The surface covered by the binder lay mostly along helices of a Deinococcus tyrosine-type recombinase/integrase. It combined a hydrophobic patch with a neighbouring polar stretch rich in arginine and histidine. The binder was a 72-residue minibinder of three helices.

Target sequence: MAAPRDRALILLCAHGGLRIEEALQLTWKDLDLPGGVLTVQHGTGGKTRRVTLTRTLITALQVLPQEGPVIGSTQTAARQRLQVIAKRAETRYRGWHAFRHYAGTRLVRQTGSFEYAARHLGHSSIETTRVYAKWSDQALNDALAGW

Starting binder sequence: SAQELVAQLKIAIKFFNEDQDDLKSADPEDAKEYEASIKELKTRMAKLGEELLVALFGPEGAKKLLKKAKKQ

Structure prediction before any mutation:
Amino acid sequence: MAAPRDRALILLCAHGGLRIEEALQLTWKDLDLPGGVLTVQHGTGGKTRRVTLTRTLITALQVLPQEGPVIGSTQTAARQRLQVIAKRAETRYRGWHAFRHYAGTRLVRQTGSFEYAARHLGHSSIETTRVYAKWSDQALNDALAGW
Amino acid sequence: SAQELVAQLKIAIKFFNEDQDDLKSADPEDAKEYEASIKELKTRMAKLGEELLVALFGPEGAKKLLKKAKKQ
């Protein structure tokens, strides 16, 4: 079973959609637990974004000491701990970024909306347009890329 | 539905490109995990694309279109 801070960090990524760097930089001032909102101060592209917290994530954060940094770890230490967690769970270590992938997939499944998921993750629709333009350059692959 | 498949394909493409960008500046200790997820995302994008063609054009229509794509 993961320690409370490890569980909270996993849920920040898996439910909150945070990058590991964003999650490790959180302070308690960034969190409004009664309001169910987290603010990412320096997200993708340097932009601030607001993230709606799941009840599961709120509960996981509430059991932590509420002073100082929320997690209080380095990226190297967090990597090593997730490697240990994966080994004990007898599962493949996939890196912290895999939890953010899960968050995006989960949000699309729940809402049916790429746009909602992309905003939650901190990406603009301009990035999505560039991706579609790249795919549409292939004439015979237009059925796949023209979506 | 086709709509849901499009949204799933879009998010897979987003992460495929994000991981490629992140790999450029990743710690060497993380590089192989990024490389693995990029490979897995490419496979997932191909599967979702095939499923989408089936949803839009039926199994035989999708099969025909995929044959043409492979010849190019």

At the start, binder helix 1 laid I11 and F15 across the patch formed by target G104, V108, F114 and L121. Helix 2 ran past target R92, Y93, R94 and H97, while acidic binder side chains paired with target R19, R79, R92 and R100. All structures and binding effects described here were inferred by computation, and none was measured.

## Trial 1: E33N

The replacement E33N left computed binding about level with the starting design. In binder helix 2, the glutamate rested against target Y93 and R94, and the shorter, neutral asparagine did too. The pose shifted and binder I13 lost touch with target V131. Despite the neighbouring arginine, a negative charge seemed unnecessary here. The start remained the running best.

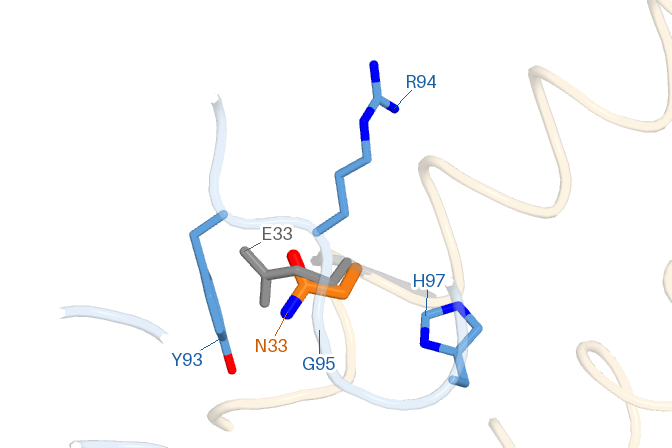
E33N near target Y93, R94 and H97, with the old side chain in gray, the new one in orange and target residues in blue. Here and below, any dashes link polar atoms that lie close in one sampled model; a bond that most other predictions lack is treated as absent in the text.

## Trial 2: E33N and A36E

With E33N and A36E together, the design was predicted to bind about as well as the start. Binder N33 again lay against target Y93 and R94. One turn along helix 2, A36 had only grazed target R92, and the glutamate formed no lasting contact, although its charge might have suited that arginine. Neither replacement was kept.

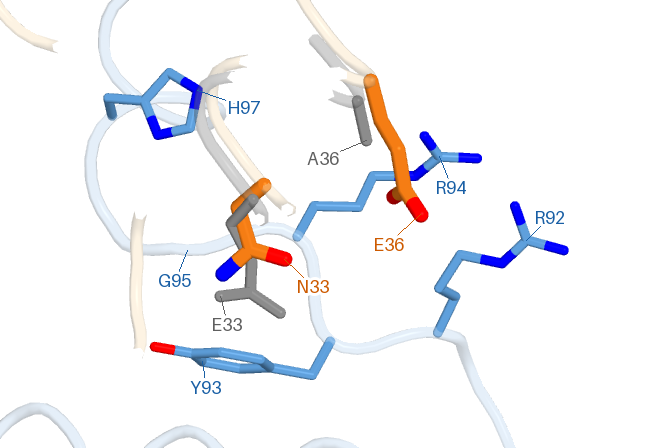
E33N and A36E beside target R92, Y93, R94 and H97.

## Trial 3: D30Y, S37L and G49I

Computed binding went down sharply with D30Y, S37L and G49I, all in helix 2. Binder D30 had formed a salt bridge with target R79, S37 had hydrogen-bonded to target H97, and G49 had no regular partner on the target. The variant could not be placed reliably, so its contacts were unknown. Trading small polar groups for bulky ones may have disrupted this polar stretch, but no single replacement could be blamed, and all were dropped.

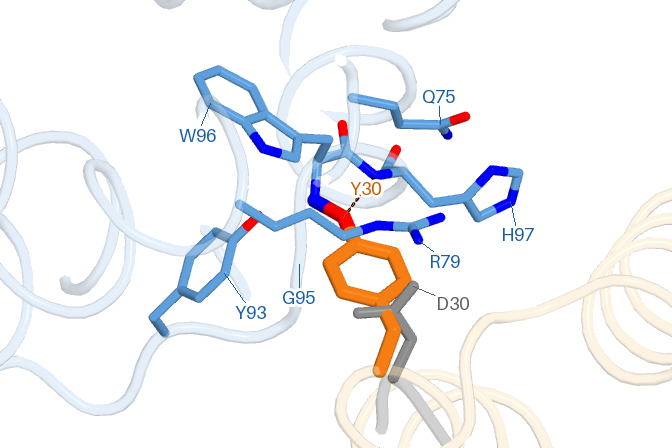
D30Y among target Q75, R79, Y93 and W96.

## Trial 4: V6R, M45Q and K70Q

The combination of V6R, M45Q and K70Q came out ahead in the prediction. Binder V6 in helix 1 had brushed target Y132, M45 in helix 2 had brushed target W135, and K70 in helix 3 had no consistent contact. None of the new side chains engaged the target steadily.

Elsewhere, binder Q8 settled against target V108, while binder K10 left target Y132, binder I13 left target V131, and binder S37 lost its hydrogen bond to target H97. These contacts did not explain the gain. All three replacements were carried forward in the new running best.

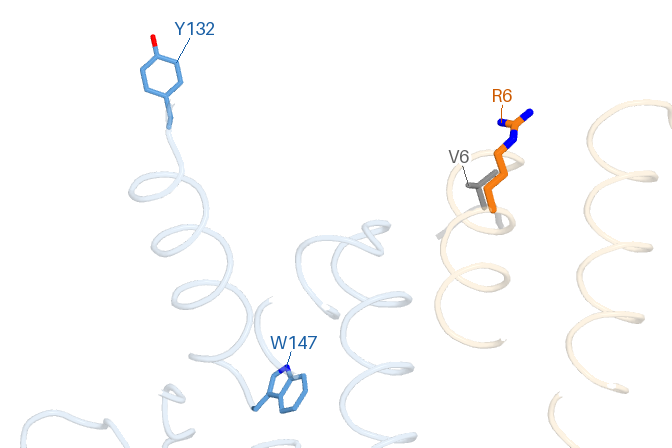
V6R shown with target Y132 and W147.

## Trial 5: F15T, E33T and Y34N

A variant carrying F15T, E33T and Y34N was predicted to bind far worse than the running best. Binder F15 in helix 1 had nestled against target R100, H101, G104 and L121. In helix 2, E33 had touched target Y93 and R94, and Y34 had leaned on target H97. No dependable pose emerged, and the variant was discarded. Since position 33 had already tolerated a smaller neutral residue, the loss of one or both aromatic rings was the likelier cause.

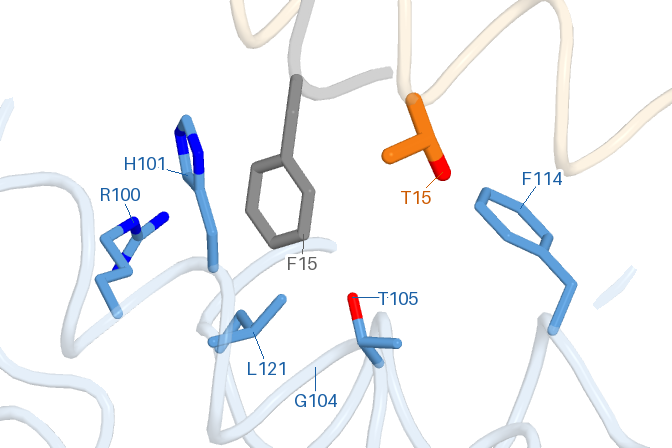
F15T, with the variant laid onto the earlier design's pose, near target R100, H101, G104 and L121.

## Trial 6: Y34Q

On its own, Y34Q sent computed binding down steeply. The binder's tyrosine had lain against target H97, whereas the glutamine variant had no well-defined placement. Glutamine can form hydrogen bonds but lacks the broad, rigid face that a ring offers a histidine. This single replacement showed that position 34 mattered to the prediction, probably through that packing, and Y34 stayed.

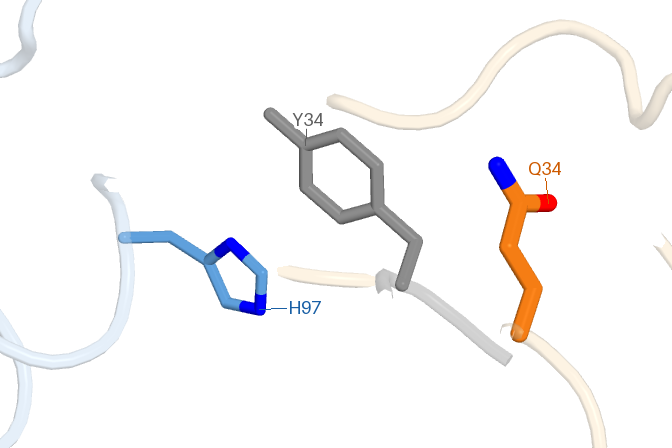
Y34Q beside target H97, with the variant superimposed on the earlier design's pose.

## Trial 7: A7V and F15S

The helix 1 pair A7V and F15S came out far behind in the prediction. Binder A7 had sat against target S113 and F114, and F15 had covered the site around target G104. The variant's position was too uncertain to read contacts from. A glycine in a target helix leaves room for a large side chain, and serine would probably leave that room empty. The branched valine might also have crowded its neighbours, so the cause remained ambiguous. Neither was retained.

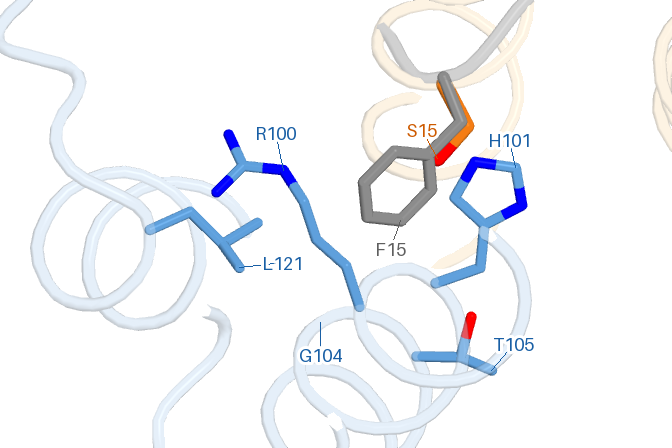
F15S, with the variant overlaid on the earlier design's pose, among target R100, H101, G104 and L121.

## Trial 8: S37Y

With S37Y, the design was predicted to bind much worse. In the running best, this helix 2 serine still touched target H97, even without the original hydrogen bond. The tyrosine variant gave no trustworthy pose and was set aside. A shortage of space beside the histidine would account for this, and would also fit trial 3, where leucine occupied the position alongside other replacements.

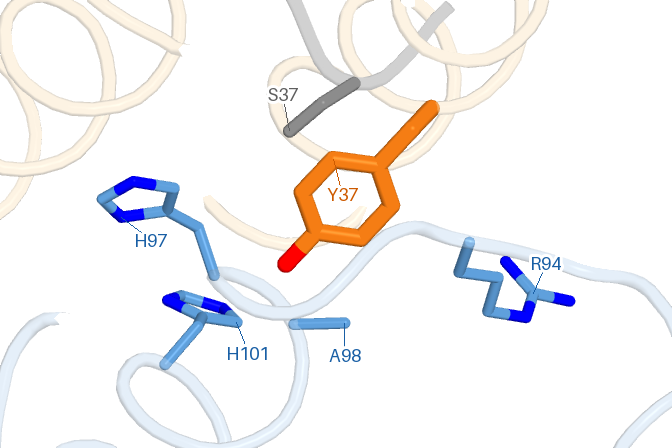
S37Y near target R94, H97, A98 and H101.

## Trial 9: E4M

Computed binding went up with E4M. Near the beginning of binder helix 1, the glutamate had made no sustained contact, but methionine lay against target V108, R109 and G112. Binder K10 also gained a salt bridge with target E115, while binder Q8 gave up its contact with target V108.

Methionine's flexible, nonpolar chain suits a valine, the aliphatic stem of an arginine and the exposed backbone of a glycine. It probably helped by extending the hydrophobic interface. This design became the running best.

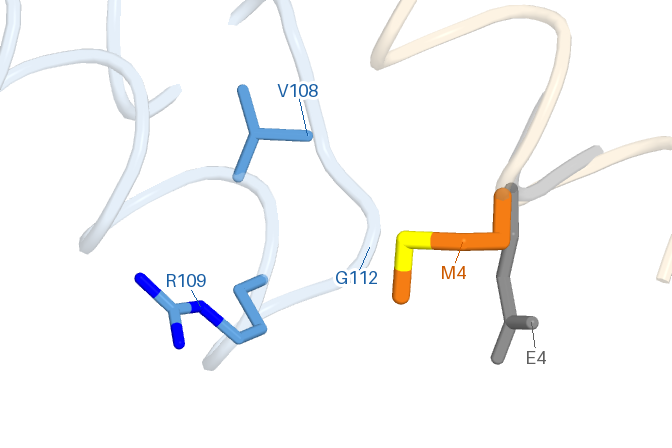
E4M with target V108, R109 and G112, the old binder laid onto the new pose.

## Trial 10: E18L

E18L put the design far behind the running best in the prediction. From binder helix 1, the glutamate had formed salt bridges with target R19 and R100. With leucine there, the complex could not be modelled with confidence. The likely reason was that these arginines needed a counter-charge, which a hydrophobic side chain could not supply. E18 was retained.

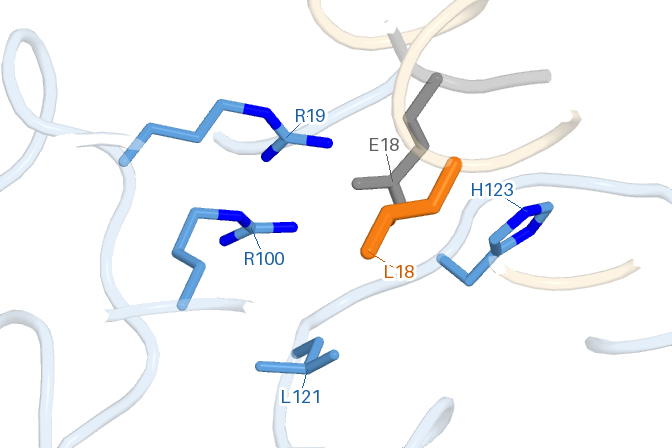
E18L near target R19, R100, L121 and H123.

## Trial 11: K14F and F57Y

Together, K14F and F57Y gave a design that was predicted to bind better. Binder K14 in helix 1 had contacted target F114, L121 and H123 and hydrogen-bonded to that histidine, but its positive charge sat close to target R100. Phenylalanine kept the same packing partners, with neither the hydrogen bond nor the charge. The pose shifted, binder E18 came to rest against target R19, and the salt bridge from binder K10 to target E115 disappeared.

Position 57 in helix 2 had no stable target contact with either side chain. Relief of charge repulsion at position 14 was therefore a plausible explanation, although the replacements were not tested apart. Both entered the running best.

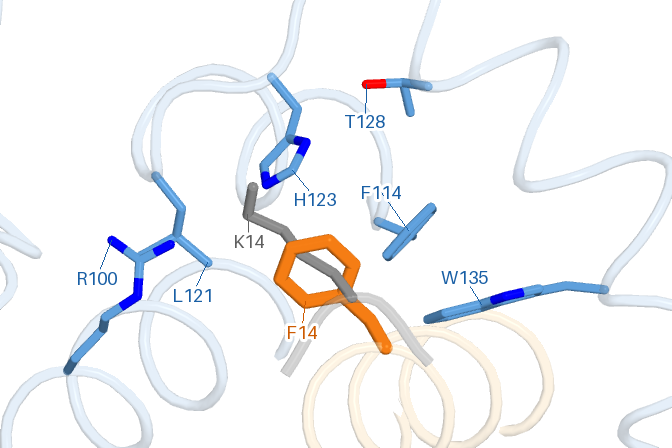
K14F among target R100, F114, L121 and H123.

## Trial 12: I11M

After I11M, computed binding was essentially unchanged. The isoleucine in binder helix 1 had touched target V108 and F114, and methionine reached target G104 as well. Binder S37 picked up contact with target H97, but binder F14 lost target L121. The gains and the loss may have offset one another at a site that accepted either hydrophobic shape. The running best kept I11.

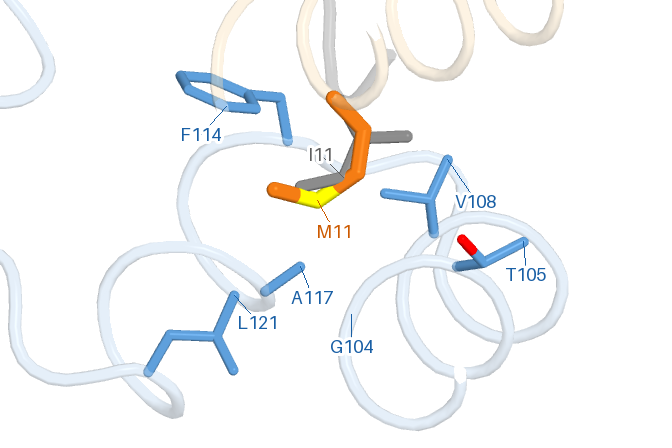
I11M beside target G104, V108 and F114.

## Trial 13: F14L

F14L came out roughly even with the running best in the prediction. Like the binder's phenylalanine, leucine contacted target F114 and H123, but it exchanged target L121 for A118. Binder L9 and I13 gained contacts with target W135 and V131, respectively. Binder E18 acquired a hydrogen bond to target H123 while losing its packing against target R19. An aromatic ring thus seemed dispensable at position 14 when another nonpolar side chain took its place. F14 remained.

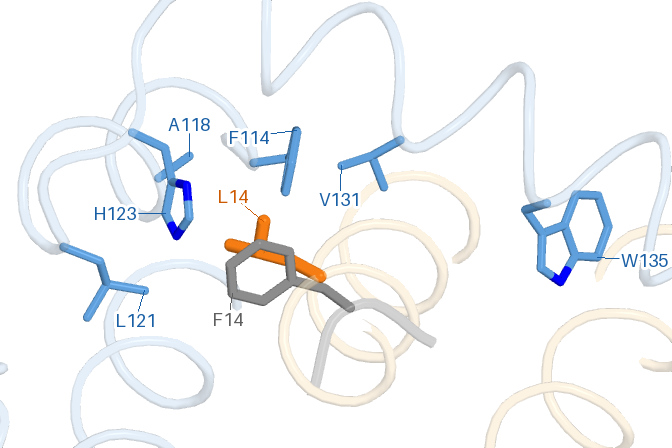
F14L with target F114, A118, L121 and H123.

## Trial 14: I13L and E33L

The design with I13L and E33L was predicted to bind about the same as the running best. In binder helix 1, I13 had lacked a persistent partner, whereas leucine reached target W135. In helix 2, L33 lay against target Y93 and R94 just as glutamate had, and binder D27 and D30 added packing against target R79.

The extra contacts brought no clear predicted benefit, and neither replacement was adopted. Acidic, polar and nonpolar side chains had now all met the same partners from position 33, suggesting little chemical preference there.

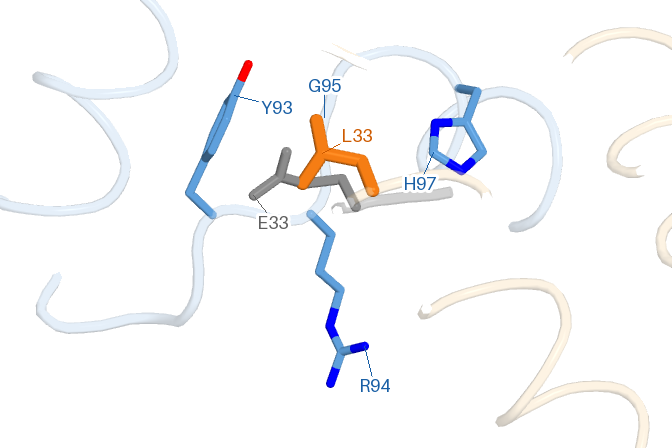
E33L next to target Y93, R94, G95 and H97.

## Trial 15: K10L, Y34I and A36P

With K10L, Y34I and A36P, computed binding went down a long way. Binder K10 had touched target F114, and leucine added target V131, Y132 and W135. In the shifted pose, binder I13 reached target V131 and K134, and binder F14 also met target V131.

While helix 1 gained contacts, helix 2 and the preceding loop lost them. Binder I34 only skimmed target H97, where tyrosine had packed. Binder D27 lost its salt bridge to target R79, and binder E29 and E33 no longer packed against target R79 and R94, respectively. Position 36 had no firm target contact before or after, but proline could have distorted the helix. The missing ring at position 34 was another suspect, given trial 6. The running best was unchanged.

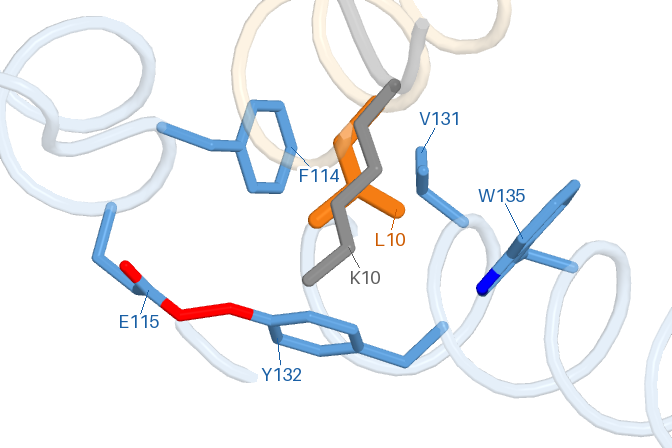
K10L among target F114, V131, Y132 and W135.

## Trial 16: F15L and L53F

F15L with L53F came out far behind in the prediction. Where binder F15 had spanned target R100, H101, G104 and L121, leucine reached only H101. Position 53 in helix 2 made no regular target contact in either form, and binder S37 gained contact with target H97.

An effect of L53F on the binder's own fold could not be excluded. Still, every variant that removed F15 had fared badly, suggesting that the site needed the size and flat shape of the ring as well as its hydrophobicity. Neither replacement was kept.

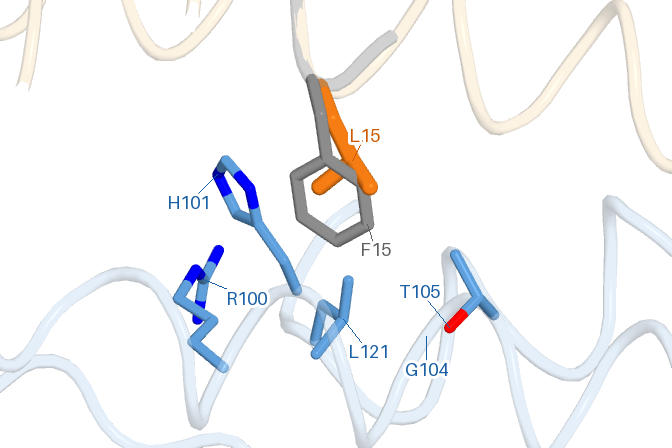
F15L near target R100, H101, G104 and L121.

## The final design

The overall best was the design from trial 11, which carried E4M, V6R, K14F, M45Q, F57Y and K70Q. It was predicted to bind far better than the start, and its interface was modelled with confidence.

Final binder sequence: SAQMLRAQLKIAIFFFNEDQDDLKSADPEDAKEYEASIKELKTRQAKLGEELLVALYGPEGAKKLLKKAQKQ

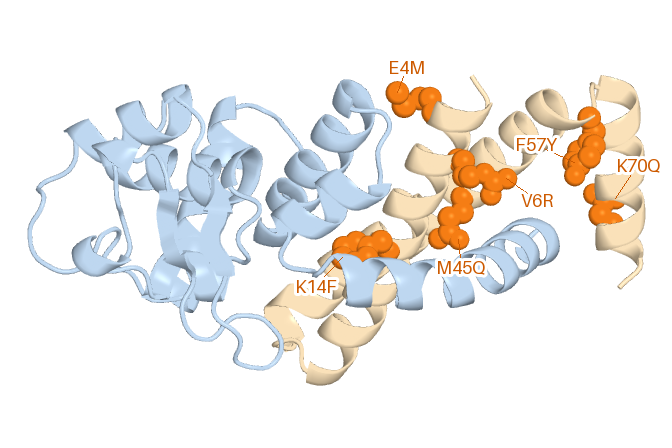
The whole final complex, with the target in pale blue, the binder in pale orange and the side chains that differ from the start as orange spheres.

## What the target wanted from a binder

The predictions favored a nonpolar face on binder helix 1, with F15 over target G104 and its neighbours and M4 extending the contact to target V108, R109 and G112. Binder position 11 accepted isoleucine or methionine. At position 14, phenylalanine and leucine served about equally, and avoiding a positive charge beside target R100 probably helped.

Across the polar stretch, the favored design met target arginines with acidic side chains. The evidence was strongest for binder E18, paired with target R19 and R100. Binder D22 also paired with target R19, binder D27, E29 and D30 with target R79, and binder E40 with target R92, while binder D19 hydrogen-bonded to target H101, though none of these was tested alone. Beside target H97, the predictions favored tyrosine at binder position 34 and a small serine at 37, whereas position 33 was permissive.

The changes to avoid, by these predictions, were removing the charge of binder E18, giving up the ring of Y34 and adding bulk at position 37. Shrinking F15 and placing proline within helix 2 also looked unfavorable, although both were seen only alongside other replacements. Added contacts around target V131 and W135 never came with a predicted gain, so the better prospect lay in preserving the aromatic and acidic contacts while covering the hydrophobic patch more fully.